# Tuning an antibody against a hemin receptor

An arginine stands out on this target, the hemin receptor of unclassified Betaproteobacteria: the starting antibody Fv meets it with both acidic side chains and backbone hydrogen bonds. All structures and binding outcomes here are computed predictions, not measurements.

Target: MTPEQIDLVQRTWRAVLPVGDTAAELFYGKLFSLDPEVRRLFKNDMVDQGRNLTAMISVAVGALAKPERIRLAVRQLGERHAAYGVERRHFELVGVALIWTLEKCLGEAFTPDVKDAWRATYVFLTEAMLIGA

Starting antibody: VH: EVQLVQSGAEVKKPGESLRISCKGSGYTFTYNFIEWVRQMPGKGLEWMGDILVDESFETYSPSFQGHVTISADKSISTAYLQWSSLKASDTAMYYCARERDPTPPGFEYWGQGTLVTVSS VL: DIVMTQTPLSLPVTPGEPASISCKSSQSLFNKRRKKSLLTWYLQKPGQSPQLLIYWESNRASGVPDRFSGSGSGTDFTLKISRVEAEDVGVYYCQNQYTLFGTFGQGTKLEIK

This is the structural model for those sequences.
Amino acid sequence: MTPEQIDLVQRTWRAVLPVGDTAAELFYGKLFSLDPEVRRLFKNDMVDQGRNLTAMISVAVGALAKPERIRLAVRQLGERHAAYGVERRHFELVGVALIWTLEKCLGEAFTPDVKDAWRATYVFLTEAMLIGA
Amino acid sequence: EVQLVQSGAEVKKPGESLRISCKGSGYTFTYNFIEWVRQMPGKGLEWMGDILVDESFETYSPSFQGHVTISADKSISTAYLQWSSLKASDTAMYYCARERDPTPPGFEYWGQGTLVTVSS
Amino acid sequence: DIVMTQTPLSLPVTPGEPASISCKSSQSLFNKRRKKSLLTWYLQKPGQSPQLLIYWESNRASGVPDRFSGSGSGTDFTLKISRVEAEDVGVYYCQNQYTLFGTFGQGTKLEIK
């Protein structure tokens, strides 16, 4: 990721945070519409899942420029996904739902450059979780 | 019956653009991922990337990022693979494929392949 | 990226004899929910598109003869053919289905000698 892409992601995430509960509802709603079986991977209250998702993304986004800080968070995320048994197609669908949610939350601020930066962020985070780096 | 039908063989010169297609039919699946796979002459299979056709959401292999464009037209259930400027090294067989829905994973359905020849 | 390494690259066999193909991944492909590694095997017969043989390390795809079997240990995988037949000629590929980048092994060409 370029420094410009990291900046775009951090700024736009800051814009989403005030509506984080709504963003989480949109995300899980889209995700489950893409694949209803994914619901089994999220066992608990949707409100708790939304808060956990927002917190994890905030940690990851805040650490994009500081690899040493992201190393611990990525390892913990990877261990949790291994415990839930997430598969390749599930991560792809998560990416679709994430990008769709950001578009809905950001509206006109979701430019092509912002979309590309978030795709790169999603790929980086997903690979780090699956590879355990 | 699930079918993936690819566009016909292409003979091109270096520097020319090209778009090849993969049209899917015969399925009512939850989601419509199309995978692209390259096979250079006498070589093995290389995963290039995929696209969720209905959402036009693509993922690229790092080896192919920035070298090709994957796109889709959901109204006709078609995925595309495109080059803006072909090189001789792009000479290969290109397959599209998809996984079975809902399970198991793995590319169960394959197109017939599109041979792309790039030579002066 | 996960690197998938196959051995041997070429495997001449006599009909009726067993064959064994190895695939190694640079990291574990084990999935706790499935209790299997997310590793697939394909056969590409001469002049044909690839066909799925094995999914989830050891499960045979529909229509695949029971002389084909898969096994593994998360990073080390084996495809076995108990009695090779002439129709088994082609190139065998393993594929990582664990990460976003579904990387293939370089292939093992099975030939009748």

Numbering is sequential along each chain, rather than following an antibody scheme. The arginine is target R88, salt-bridged by heavy-chain E35, D50 and E99. Residues without a chain label belong to the target.

## Heavy-chain D101S

Does heavy-chain D101S strengthen binding? No, predicted binding gets much weaker. This CDR-H3 aspartate has no stable target contact, so contacts do not explain the loss. It may help shape the loop.

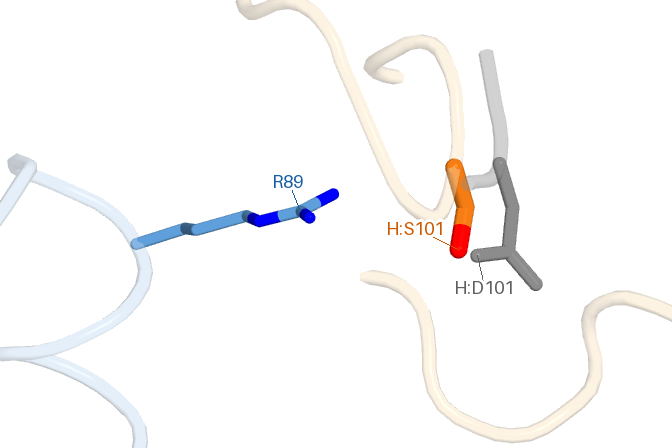
Heavy-chain D101S overlaid on the earlier pose near R89, with the old side chain gray, the new orange and target residues blue. Here and below, any dashes link polar atoms that lie close in one sampled model; the discussion ignores those that don't recur across predictions.

## Light-chain N31K+L100W

Suppose light-chain N31K+L100W were present. Would the antibody bind more poorly? Yes, far more poorly in the prediction, with no reliable placement. The CDR-L1 asparagine hydrogen-bonds to the G85 backbone, while the CDR-L3 leucine nestles among F91, E92, Y122 and T126. Either larger replacement could crowd its site.

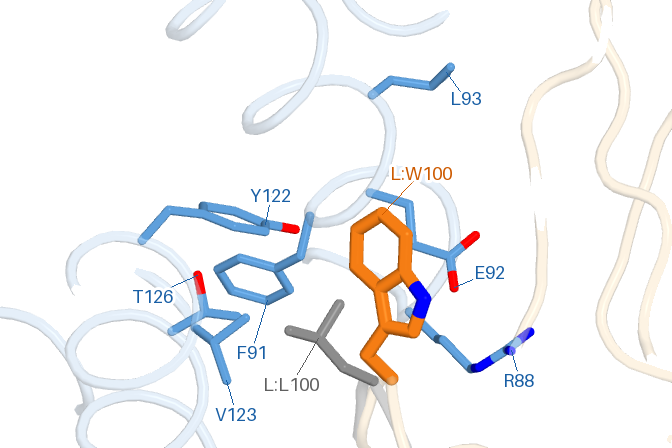
Light-chain L100W overlaid on the earlier pose beside F91, E92, Y122 and T126.

## Light-chain N31I

True or false: light-chain N31I changes binding very little? False; predicted binding deteriorates sharply. Isoleucine's side chain cannot reproduce the hydrogen bond to G85, suggesting that this position suits a small polar residue.

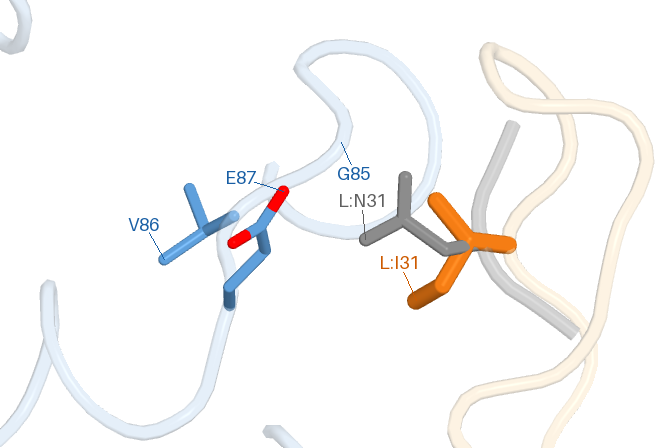
Light-chain N31I overlaid on the earlier pose near G85, V86 and E87.

## Light-chain F101R

With light-chain F101R, is binding tightened or loosened? Greatly loosened, by the look of the model. The CDR-L3 phenylalanine lies against V123 and E127. Arginine might seem a partner for that glutamate, but the candidate finds no convincing pose, so the ring's packing probably matters more.

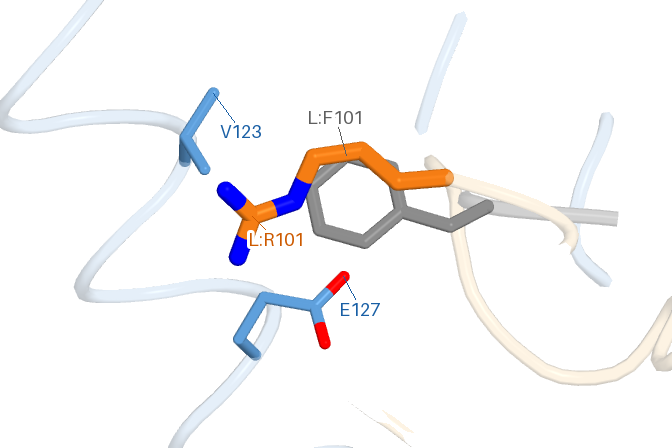
Light-chain F101R beside V123 and E127.

## Heavy-chain F33W+E55D+E58K+P102F

Does heavy-chain F33W+E55D+E58K+P102F strengthen binding? No, predicted binding gets weaker, and the pose is uncertain. The original CDR-H2 glutamates pair with K30 and R119. Shortening the first and reversing the second's charge could spoil those salt bridges, though the new aromatic rings may also contribute.

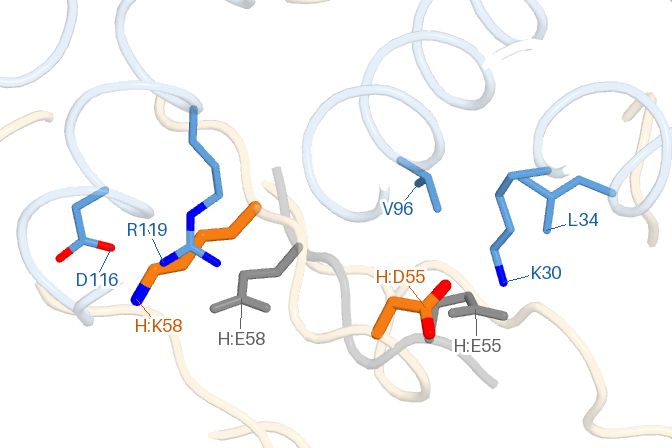
Heavy-chain E55D+E58K near K30, L34, V96 and R119.

## Heavy-chain Y31W+F57Q, light-chain R33F+L100Y

Suppose heavy-chain Y31W+F57Q and light-chain R33F+L100Y were present. Would this be a poorer binder? Yes, a much poorer one is predicted. The mutations remove a ring resting on V96 and I99, take away a salt bridge to E87 and enlarge already surrounded side chains. No single cause can be separated out.

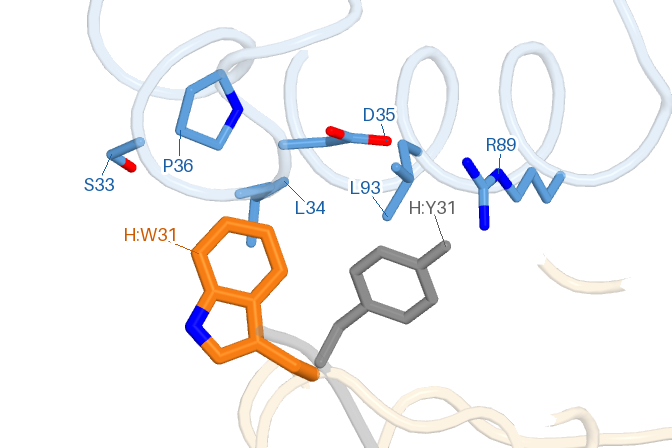
Heavy-chain Y31W overlaid on the earlier pose among L34, D35, R89 and L93.

## Heavy-chain T28N, light-chain G102L

True or false: heavy-chain T28N with light-chain G102L hardly changes binding? False; predicted binding improves. The CDR-L3 glycine only grazes R88, whereas leucine rests against it, and heavy-chain E58 gains a backbone hydrogen bond to R119. Heavy-chain position 28 has no lasting contact either way, making leucine the likelier contributor, though it is not tested alone. Both mutations enter the running best.

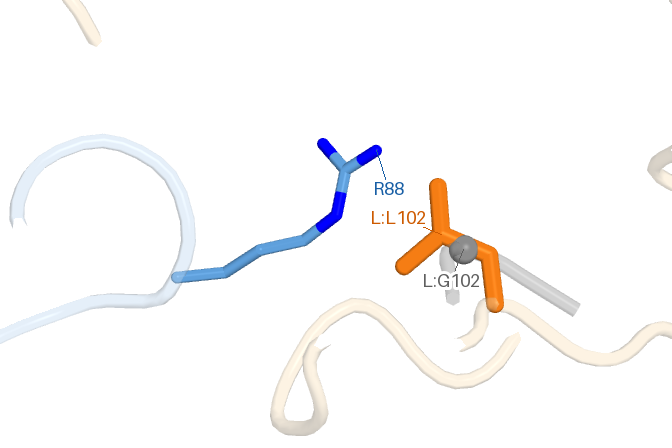
Light-chain G102L beside R88.

## Heavy-chain P102L

With heavy-chain P102L, is binding tightened or loosened? Seemingly neither, in the prediction. This CDR-H3 proline has no consistent contact in the running best, and leucine merely brushes R89. Proline stays.

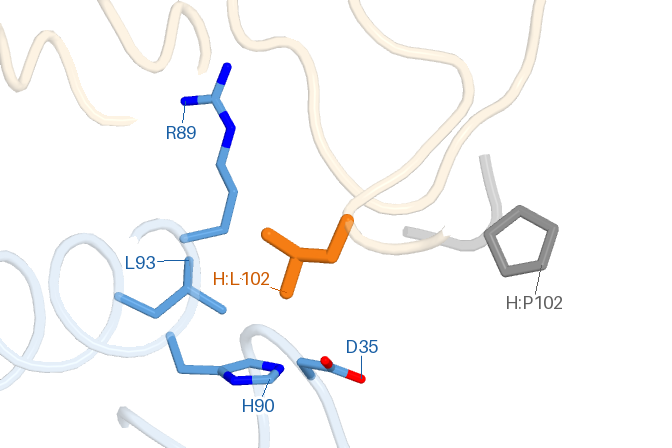
Heavy-chain P102L near D35, R89, H90 and L93, with the old binder overlaid on the new pose.

## Light-chain Y98K

Does light-chain Y98K strengthen binding? Yes, it is predicted to. The CDR-L3 tyrosine leans on L130; lysine instead lies along I131 and hydrogen-bonds to its backbone, while light-chain T99 gains contact with E127. These gains apparently outweigh losing heavy-chain E35's salt bridge to R88 and the hydrogen bonds from light-chain Q27 and N31. The mutation is kept.

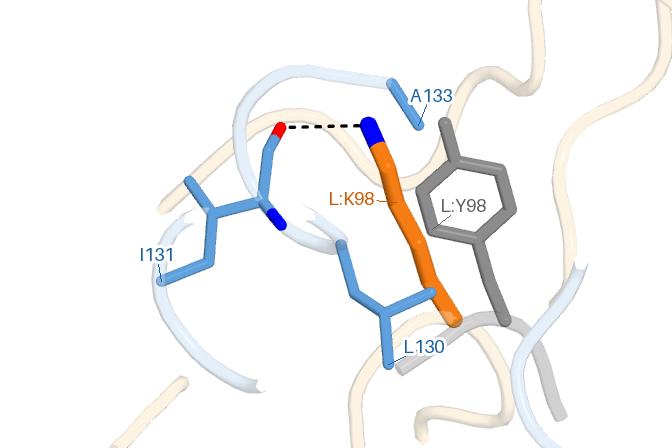
Light-chain Y98K beside L130, I131 and A133.

## Heavy-chain F57Y+T59I, light-chain K32R+T99D

Suppose heavy-chain F57Y+T59I and light-chain K32R+T99D were added. Would binding suffer? Yes, severely in the model, which yields no dependable pose. Aspartate replaces a threonine touching E127, inviting repulsion, and tyrosine adds a hydroxyl near G95 and V96. Either could contribute, but neither is isolated.

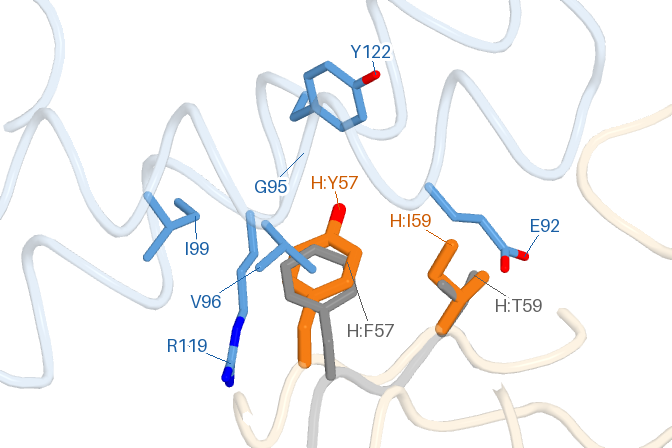
Heavy-chain F57Y+T59I near E92, G95, V96 and Y122.

## Heavy-chain E35W+D50Y, light-chain R33I+F101R

True or false: heavy-chain E35W+D50Y with light-chain R33I+F101R makes little difference? False; predicted binding deteriorates greatly. Heavy-chain D50's salt bridge and light-chain T99's backbone bond to R88 vanish, although heavy-chain E99 gains a bridge there. The isoleucine touches A82 instead of G85, and the new arginine stays against V123 and E127. That arginine is already harmful alone, so the lost acids cannot take all the blame.

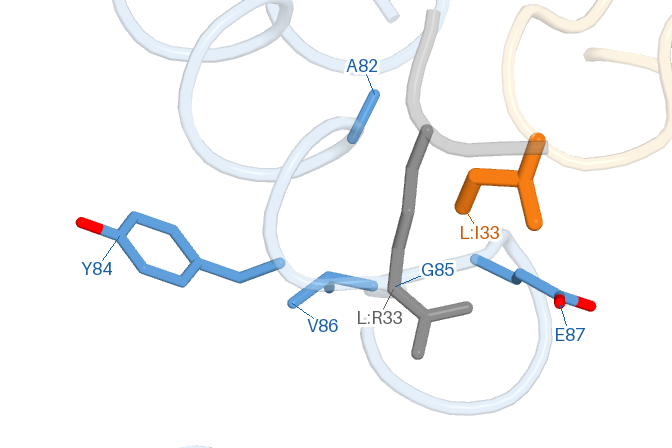
Light-chain R33I near A82, G85 and E87.

## Heavy-chain F57Y, light-chain K98Q

With heavy-chain F57Y and light-chain K98Q, is binding tightened or loosened? Much loosened, the prediction suggests, with no settled pose. Glutamine may not reproduce lysine's hold on I131, or tyrosine's hydroxyl may sit badly in the largely nonpolar patch around V96.

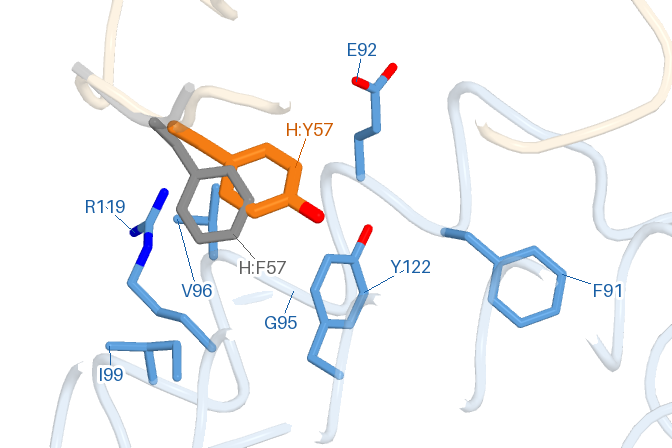
Heavy-chain F57Y overlaid on the earlier pose near G95, V96, R119 and Y122.

## Heavy-chain Y31K, light-chain Q97M

Does heavy-chain Y31K with light-chain Q97M strengthen binding? No, predicted binding stays about the same. The CDR-H1 tyrosine hydrogen-bonds to D35 and touches L93, while lysine only skims D35. Methionine loses glutamine's faint contact with R88. These contacts seem dispensable, but the running best is unchanged.

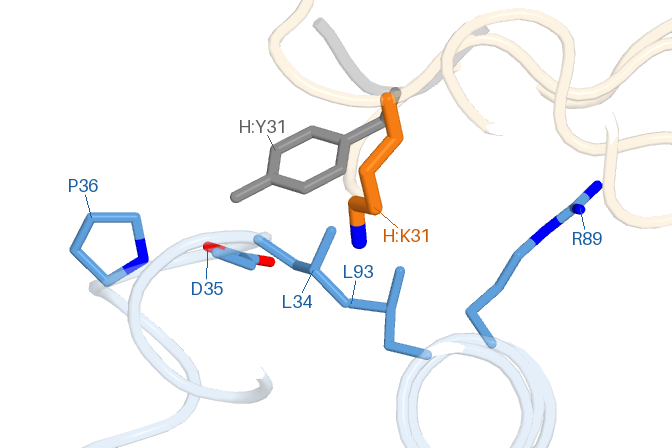
Heavy-chain Y31K near L34, D35, R89 and L93.

## Light-chain R33A

Suppose light-chain R33A were present. Would the antibody become a poorer binder? Yes, a far poorer one is expected. This CDR-L1 arginine covers G85, near acidic E87. Alanine lacks both its reach and its charge, which may explain why no clear pose emerges.

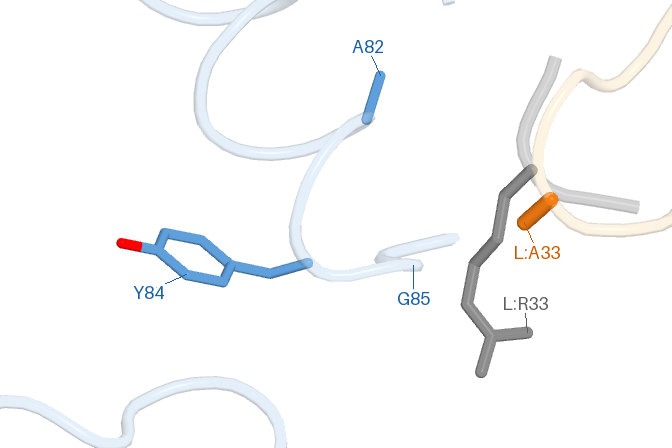
Light-chain R33A overlaid on the earlier pose near A82, Y84 and G85.

## Heavy-chain P102L, revisited

True or false: with light-chain K98 now in place, heavy-chain P102L changes binding very little? True, as modelled. Proline's backbone hydrogen bond to R89 gives way to leucine contacts with R89 and H90, and heavy-chain D50 gains a salt bridge to R89. The trade appears even, and proline remains.

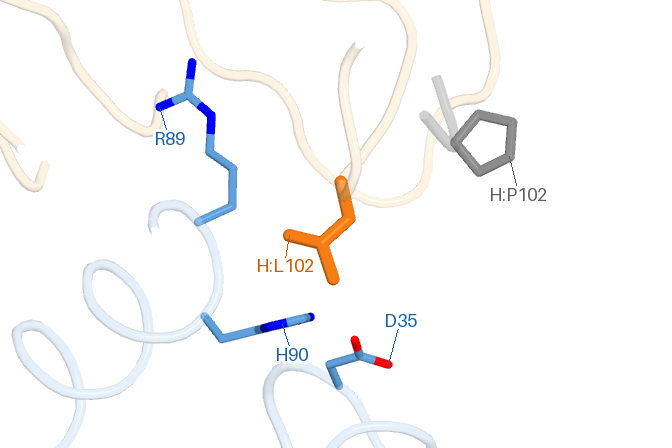
Heavy-chain P102L near D35, R89 and H90, with the old binder overlaid on the new pose.

## Heavy-chain Y31K+F57W+P102L, light-chain F30L

With heavy-chain Y31K+F57W+P102L and light-chain F30L, is binding tightened or loosened? Tightened, by the look of the model, and all are kept. Tryptophan retains phenylalanine's contacts with G95, V96 and R119 and exchanges Y122 for I99. Heavy-chain L102 settles against D35, R89 and L93, while heavy-chain K31 and light-chain L30 make little or no contact.

Elsewhere, heavy-chain D50 bridges to R89 and light-chain N31 bonds to E87, but heavy-chain E58 loses its salt bridge and light-chain K98 leaves I131. The broader ring plausibly suits its nonpolar patch, yet only the combination can be credited.

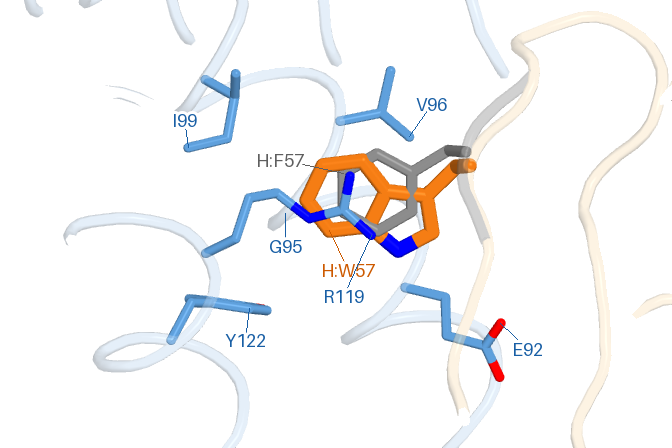
Heavy-chain F57W beside G95, V96, I99 and R119.

## What this target wants

The best design carries heavy-chain T28N+Y31K+F57W+P102L and light-chain F30L+Y98K+G102L. It is predicted to bind far better than the start, through a confidently modelled interface.

Final antibody: VH: EVQLVQSGAEVKKPGESLRISCKGSGYNFTKNFIEWVRQMPGKGLEWMGDILVDESWETYSPSFQGHVTISADKSISTAYLQWSSLKASDTAMYYCARERDLTPPGFEYWGQGTLVTVSS VL: DIVMTQTPLSLPVTPGEPASISCKSSQSLLNKRRKKSLLTWYLQKPGQSPQLLIYWESNRASGVPDRFSGSGSGTDFTLKISRVEAEDVGVYYCQNQKTLFLTFGQGTKLEIK

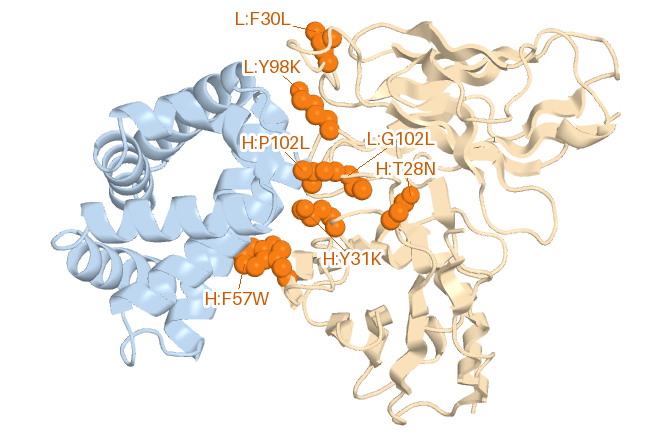
The final complex, with the target pale blue, the antibody pale orange and mutated side chains as orange spheres.

The predictions favor surrounding R88 and R89 with acids and nonpolar packing. Heavy-chain E35, D50 and E99 supply the charge, leucines at position 102 of both chains supply packing, and light-chain T99 and L100 add backbone hydrogen bonds. They also favor a large aromatic at heavy-chain 57 against V96 and I99, phenylalanine at light-chain 101 against V123 and E127, and a small polar light-chain N31 with a long, basic light-chain R33 near G85 and E87.

Avoid heavy-chain D101S and light-chain N31I, R33A and F101R, each predicted to be very damaging alone. Tyrosine or glutamine at heavy-chain 57, aromatics at light-chain 100 and aspartate at light-chain 99 also look unfavorable, although that evidence comes only from combinations.